Student: Which surface of the bacterial heme-degrading monooxygenase HmoA does this 90-residue minibinder cover?

Target: MVLEVADLRAADGGGEAFESTIRHGLDAVLSTSRGFVGYQLRRSVESPDRYLLMIEWASVEDHTVGFRESAAYEQWSAIVRPVFRGAPNVEHFALRASSTSER

Starting binder: SLAEKFFKTNAEFVSAIDKGDIPYLKKLFNKLEKLAKKIDSEEVKISLDIAKLMFKNAKMKFSGKPLTEKQKKEIKKDKKELRKLEGEVT

Predicted structure:
């Protein structure tokens, strides 16, 4: 289990247009990909045009090979490309500790 | 806004690209072109180029005839160009 963290800049400054486009791509395209576990989209409080898209994958390879070499990736890319300003910064993180109540 | 209309129309176009309804795809693509002319955005210009290649490939794939070897090569070439235009998105 790994967490993909994509640091995004909204082309239009952020808000419903950006968020609804991202949700559509996630729900319609990404959510059916092998190894997809779930996502969170969080908006920066300090910089409202900045978002973190956090996607949990069963493995890094499910994201970087399986998804990125798929037809689903082409659909995802084409849906979300117009709402990104520039390329996102993408990294993967392994869980080392957590303490979670209901979100 | 014009940008919101572009994003929604583009998402519908992409979501419909493999369904084979070429007249519907043409309707959506024409709307994308009209909206893009009114939007001063590099992101929108790139997305229209992507949609154009996707539509070109869809017309070959859903012509009602098997793809020729020449068409298969053109689709592969267009997919490489699509990846270049799309860049890294996640």
């Amino acid at each position: 289990m790994v967490l993909e963290v994509a640091d995004l800049r909204a082309a239009d400054g952020g808000g419903e247009a950006f968020e609804s486009t991202i949700r559509h791509g996630l729900d319609a395209v990404l959510s059916t990909s092998r190894g997809f576990v779930g996502y969170q989209l969080r908006r920066s409080v300090e910089s409202p045009d900045r978002y973190l898209l956090m996607i949990e994958w069963a493995s890094v390879e499910d994201h970087t090979v399986g998804f990125r070499e798929s037809a689903a990736y082409e659909q995802w890319s084409a849906i979300v490309r117009p709402v990104f300003r520039g390329a996102p910064n993408v990294e993967h993180f392994a869980l080392r500790a957590s303490s979670t109540s209901e979100r | 806004s014009l940008a919101e209309k572009f994003f929604k129309t583009n998402a519908e176009f992409v979501s419909a690209i493999d369904k084979g309804d070429i007249p519907y795809l043409k309707k959506l693509f024409n709307k994308l072109e009209k909206l893009a002319k009114k939007i001063d955005s590099e992101e929108v210009k790139i997305s229209l180029d992507i949609a154009k290649l996707m539509f070109k490939n869809a017309k070959m794939k859903f012509s009602g005839k098997p793809l020729t070897e020449k068409q298969k090569k053109e689709i592969k070439k267009d997919k490489k160009e699509l990846r270049k235009l799309e860049g890294e998105v996640t």

Tutor: A mostly helical face, including the target's His24 and its stretch from Arg68 to Phe84. The binder meets it with helices 1, 3 and 4 and its tail. Every structure here, like every gain, loss or tie, is computed rather than measured. Each round mutates the best design so far, the incumbent.

Student: What does L85P do in helix 4?

Tutor: It is far inferior by the score. Binder Leu85 only grazes target Arg81, yet the variant has no reliable predicted placement. Proline probably disrupts the helix leading into the tail.

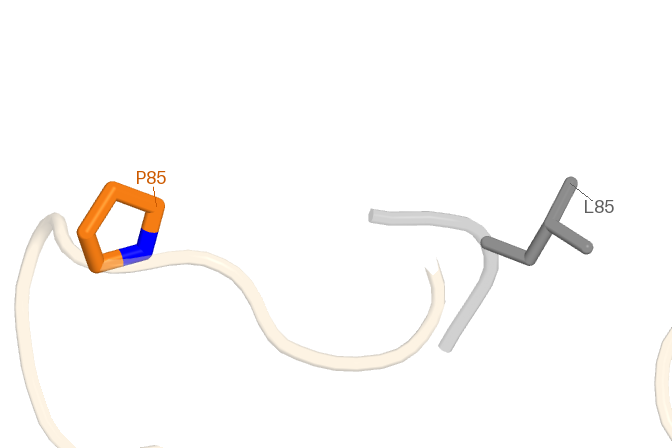
L85P is overlaid on the earlier pose, with the old side chain gray, the new orange, and no target residue (blue in other close-ups) near enough to draw. In every panel, a dashed line is a polar contact in that particular model; the description keeps to bonds found in a majority of the models.

Student: And F7Y with E88K?

Tutor: The pair is far inferior by the score. Binder Phe7 rests on target Ala17, Pro82 and Val83, while binder Glu88 is peripheral. The variant's docking is uncertain. A hydroxyl may suit that nonpolar patch poorly, but neither mutation is isolated.

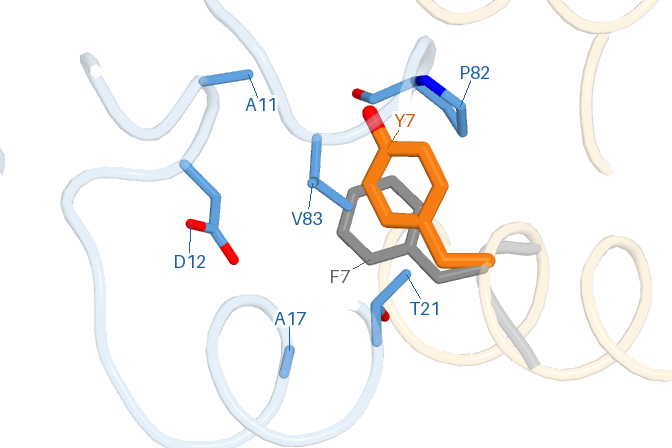
F7Y is overlaid on the earlier pose beside target Ala17, Pro82 and Val83.

Student: What about E88F alone, in the tail?

Tutor: By the score it is about level, so the incumbent stays. Glutamate skims target Tyr73, Ala87 and Pro88; phenylalanine lies against target Arg68 and Val90. The added packing brings no clear benefit.

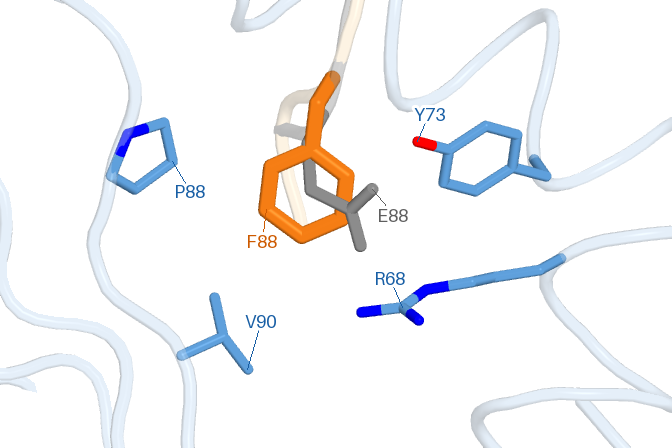
E88F appears with target Arg68, Tyr73, Pro88 and Val90.

Student: How does K79A fare in helix 4?

Tutor: It is far inferior by the score. Binder Lys79 hardly reaches target Glu74, but alanine leaves no dependable pose. Losing a positive charge near that acid may matter more than the faint contact suggests.

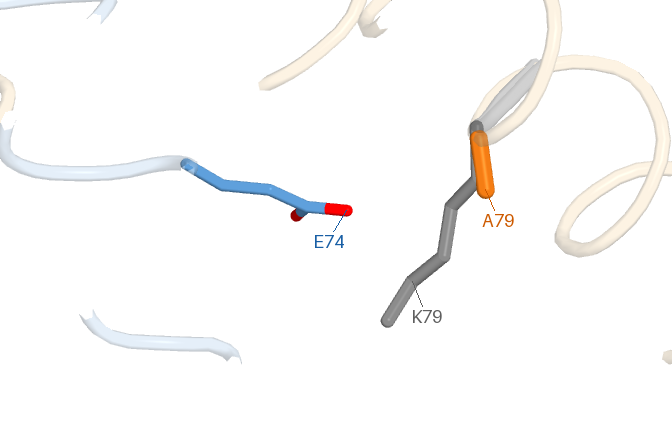
K79A is overlaid on the earlier pose near target Glu74.

Student: And E4S with K79R?

Tutor: This pair is superior by the score and becomes the incumbent. Binder Arg79 forms a salt bridge with target Glu74, plausibly through its longer reach. In helix 1, serine retains little of glutamate's contact with target Ala17. The bridge is a tempting explanation, but the credit cannot be divided.

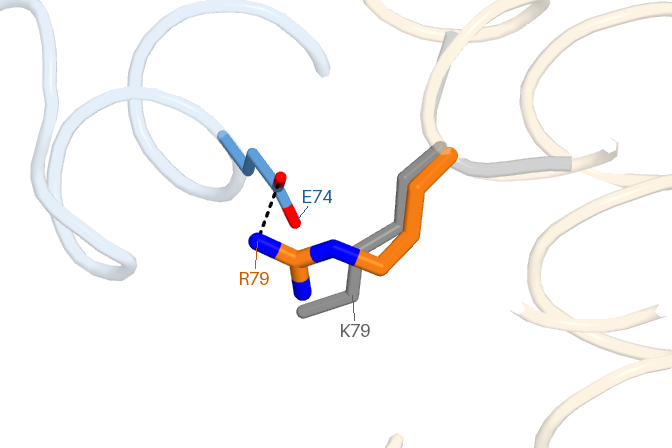
K79R appears with target Glu74.

Student: What does R83Y do, a turn further along helix 4?

Tutor: The result is inferior by the score. Arginine brushes target Glu74, whereas tyrosine brushes target Arg68. Again, removing positive charge near the acid may be the cost.

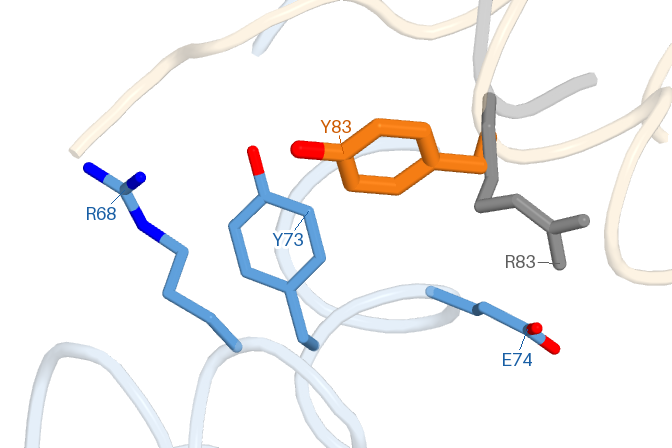
R83Y appears with target Arg68, Tyr73 and Glu74.

Student: What about K8L in helix 1?

Tutor: It is superior by the score and is carried forward. Lysine has no consistent partner, while leucine settles against target Ser20 and Thr21, probably extending the helix's buried face. Binder Ala11 also gains a backbone hydrogen bond to target His24.

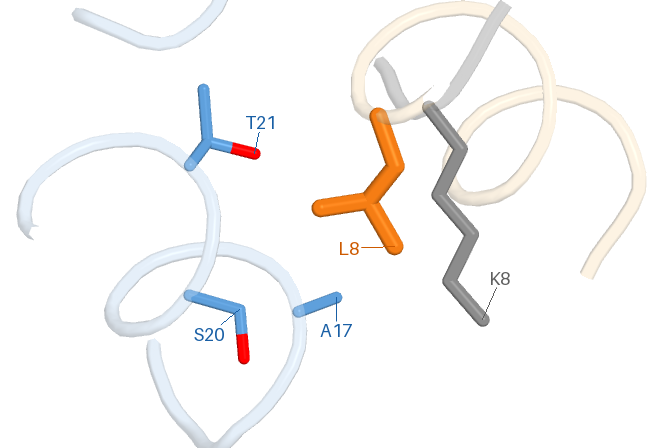
K8L appears with target Ala17, Ser20 and Thr21.

Student: And A11D with E86R?

Tutor: Together they are far inferior by the score. Binder Ala11 nestles against target His24 and Ile79, and binder Glu86, in helix 4, against target Ser77. No convincing pose remains. Burying aspartate could be costly, as could placing arginine near target Arg81; this round cannot separate them.

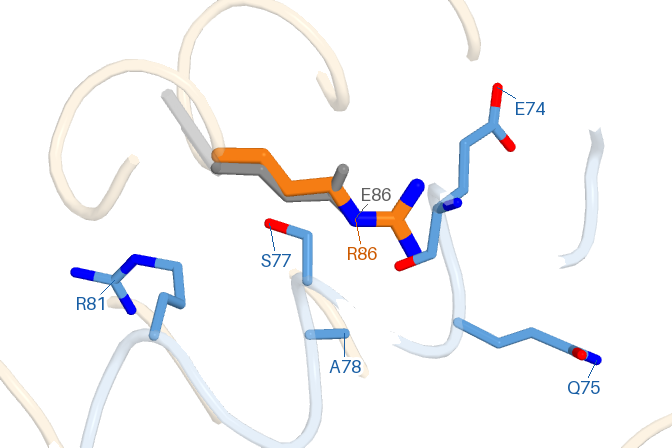
E86R is overlaid on the earlier pose near target Glu74, Ser77 and Arg81.

Student: How about V14R with I17Q, both in helix 1?

Tutor: That variant is far inferior by the score. The valine contacts target Gln75, Ala78 and Ile79, and the isoleucine also meets Gln75. With both replaced, the binder's position is unresolved. Arginine may be too bulky for valine's nonpolar site, though either mutation could contribute.

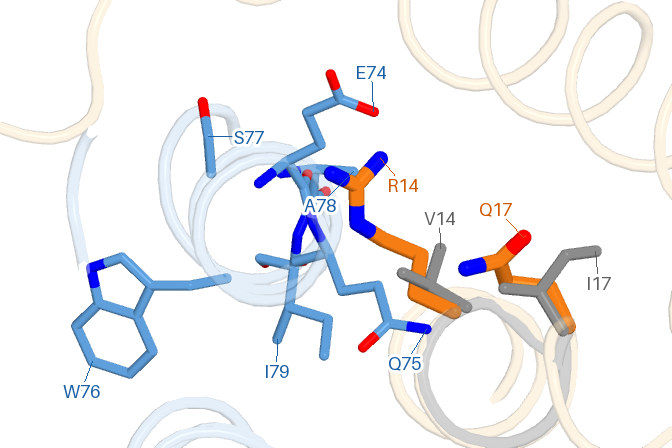
V14R and I17Q are overlaid on the earlier pose beside target Gln75, Ala78 and Ile79.

Student: What happens with S15R?

Tutor: By the score, it is far inferior. Binder Ser15 hydrogen-bonds to target His24. Arginine finds no lasting contact, and binder Ala11 loses its bond to that histidine too. A small polar side chain seems to fit here.

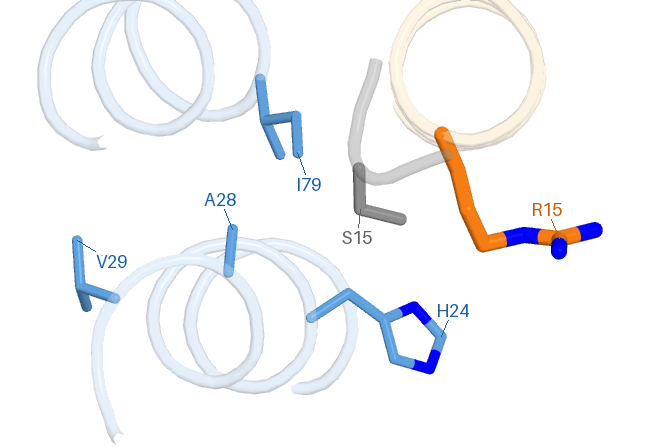
S15R appears with target His24, Ala28, Val29 and Ile79.

Student: And A11L?

Tutor: It is inferior by the score. Leucine still touches target His24 and Ile79, but the backbone hydrogen bond disappears, and binder Val14 and Ile17 lose their packing against target Gln75. The extra bulk probably shifts helix 1.

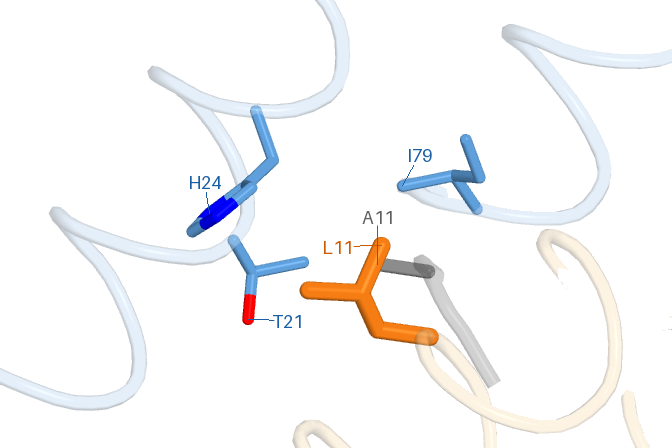
A11L appears with target Thr21, His24 and Ile79.

Student: What does E43L do in helix 3?

Tutor: It roughly ties by the score and is not kept. Glutamate skims target Arg81 and Pro82, and leucine only skims Pro82, so there seems little to bury.

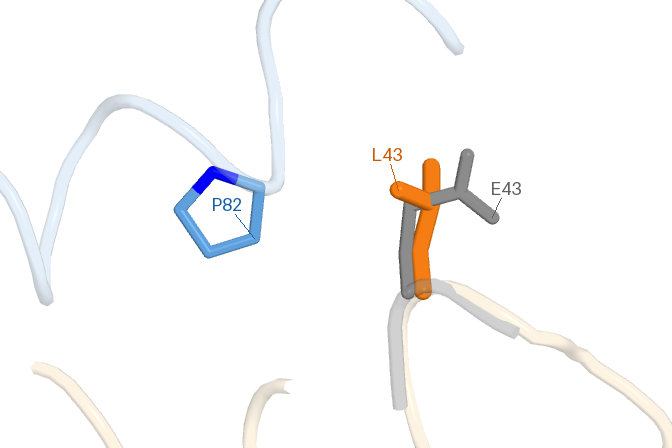
E43L appears with target Pro82.

Student: How does E88D compare?

Tutor: It comes out inferior by the score. Faint contacts with target Arg68 and Tyr73 become faint ones with Tyr73, Ala87 and Pro88. Helix 1 also loses contacts with target His24 and Gln75, which the local change does not readily explain.

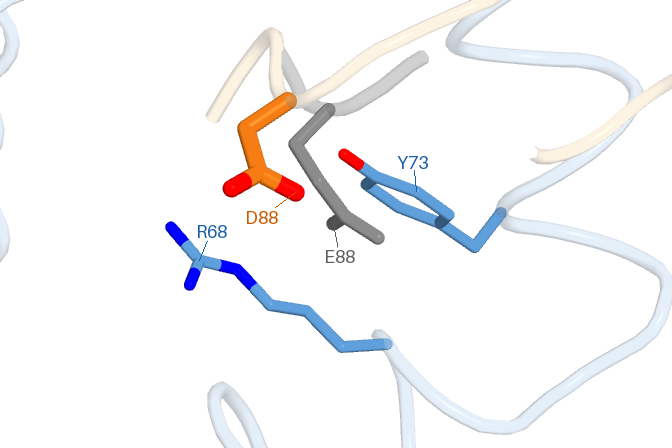
E88D appears with target Arg68 and Tyr73.

Student: And I17T?

Tutor: It is far superior by the score and becomes the incumbent. Isoleucine merely leans on target Gln75, whereas threonine hydrogen-bonds to it, and binder Met54 gains packing against target Glu74. A small hydroxyl-bearing residue probably complements the glutamine's amide better.

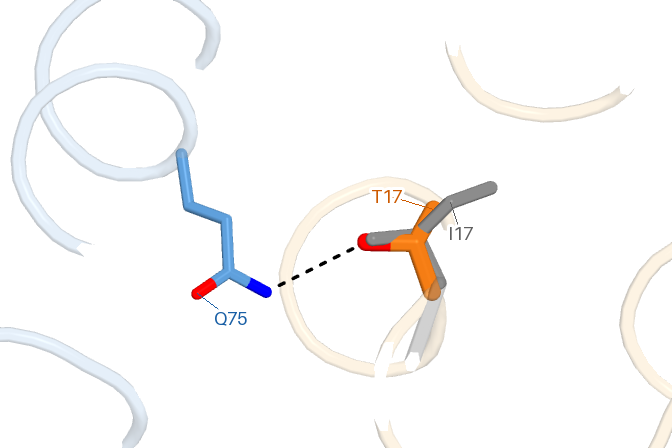
I17T appears with target Gln75.

Student: What about A11L with R83H?

Tutor: The combination is far inferior by the score. In this incumbent, binder Arg83 forms a salt bridge with target Glu74 and hydrogen-bonds to the backbone of target Arg68 and Ser70; histidine just grazes Arg68. Binder Leu11 again lacks the bond to target His24. Since A11L is unfavorable alone, histidine's share is uncertain.

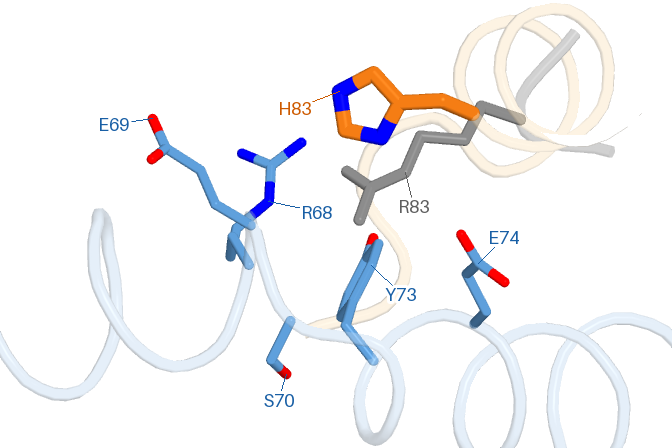
R83H appears with target Arg68, Ser70 and Glu74.

Student: And E88I?

Tutor: The score is essentially unchanged, and the incumbent stands. Both side chains scarcely reach target Tyr73, consistent with a position at the rim.

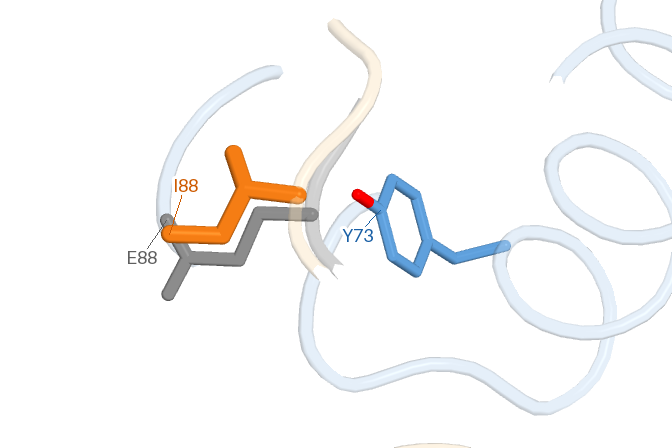
E88I appears with target Tyr73.

Student: Which design is best overall?

Tutor: The one carrying E4S, K8L, I17T and K79R. It is far superior to the start by the score, with a confidently predicted interface.

Final binder: SLASKFFLTNAEFVSATDKGDIPYLKKLFNKLEKLAKKIDSEEVKISLDIAKLMFKNAKMKFSGKPLTEKQKKEIKKDRKELRKLEGEVT

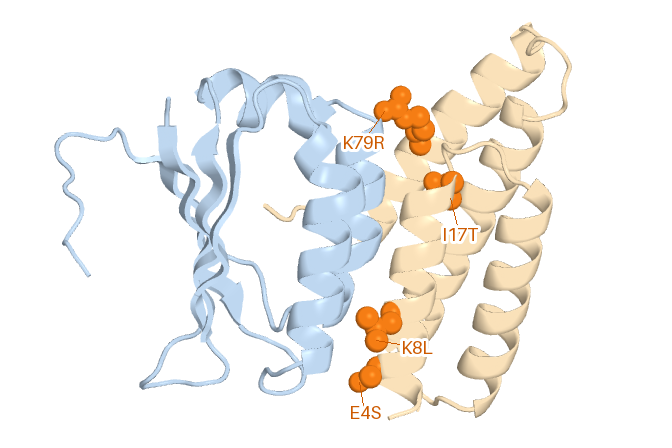
The final complex shows the target in pale blue and the binder in pale orange, with side chains that differ from the start as orange spheres.

Student: So what does this target want from a binder?

Tutor: The predictions favor a closely fitted helix 1. Its nonpolar face puts Phe7 on target Pro82 and Val83, Leu8 on target Ser20 and Thr21, a small Ala11 against target His24, and Val14 on target Ala78 and Ile79. Beside them, the binder's small polar Ser15 and Thr17 hydrogen-bond to target His24 and Gln75, respectively.

On helix 4, they favor arginines at 79 and 83, facing target Glu74. In the tail, binder Val89 and Thr90 contact target Tyr73 and Trp76, though no round varies them.

They disfavor proline at binder position 85, bulk at 11 or 15, aspartate at 88, and loss of positive charge at 79 or 83. Charge at 11 or 14 also looks risky, on evidence from paired mutations only. Hydrophobic side chains at the binder's rim positions 43 and 88 bring no clear predicted gain.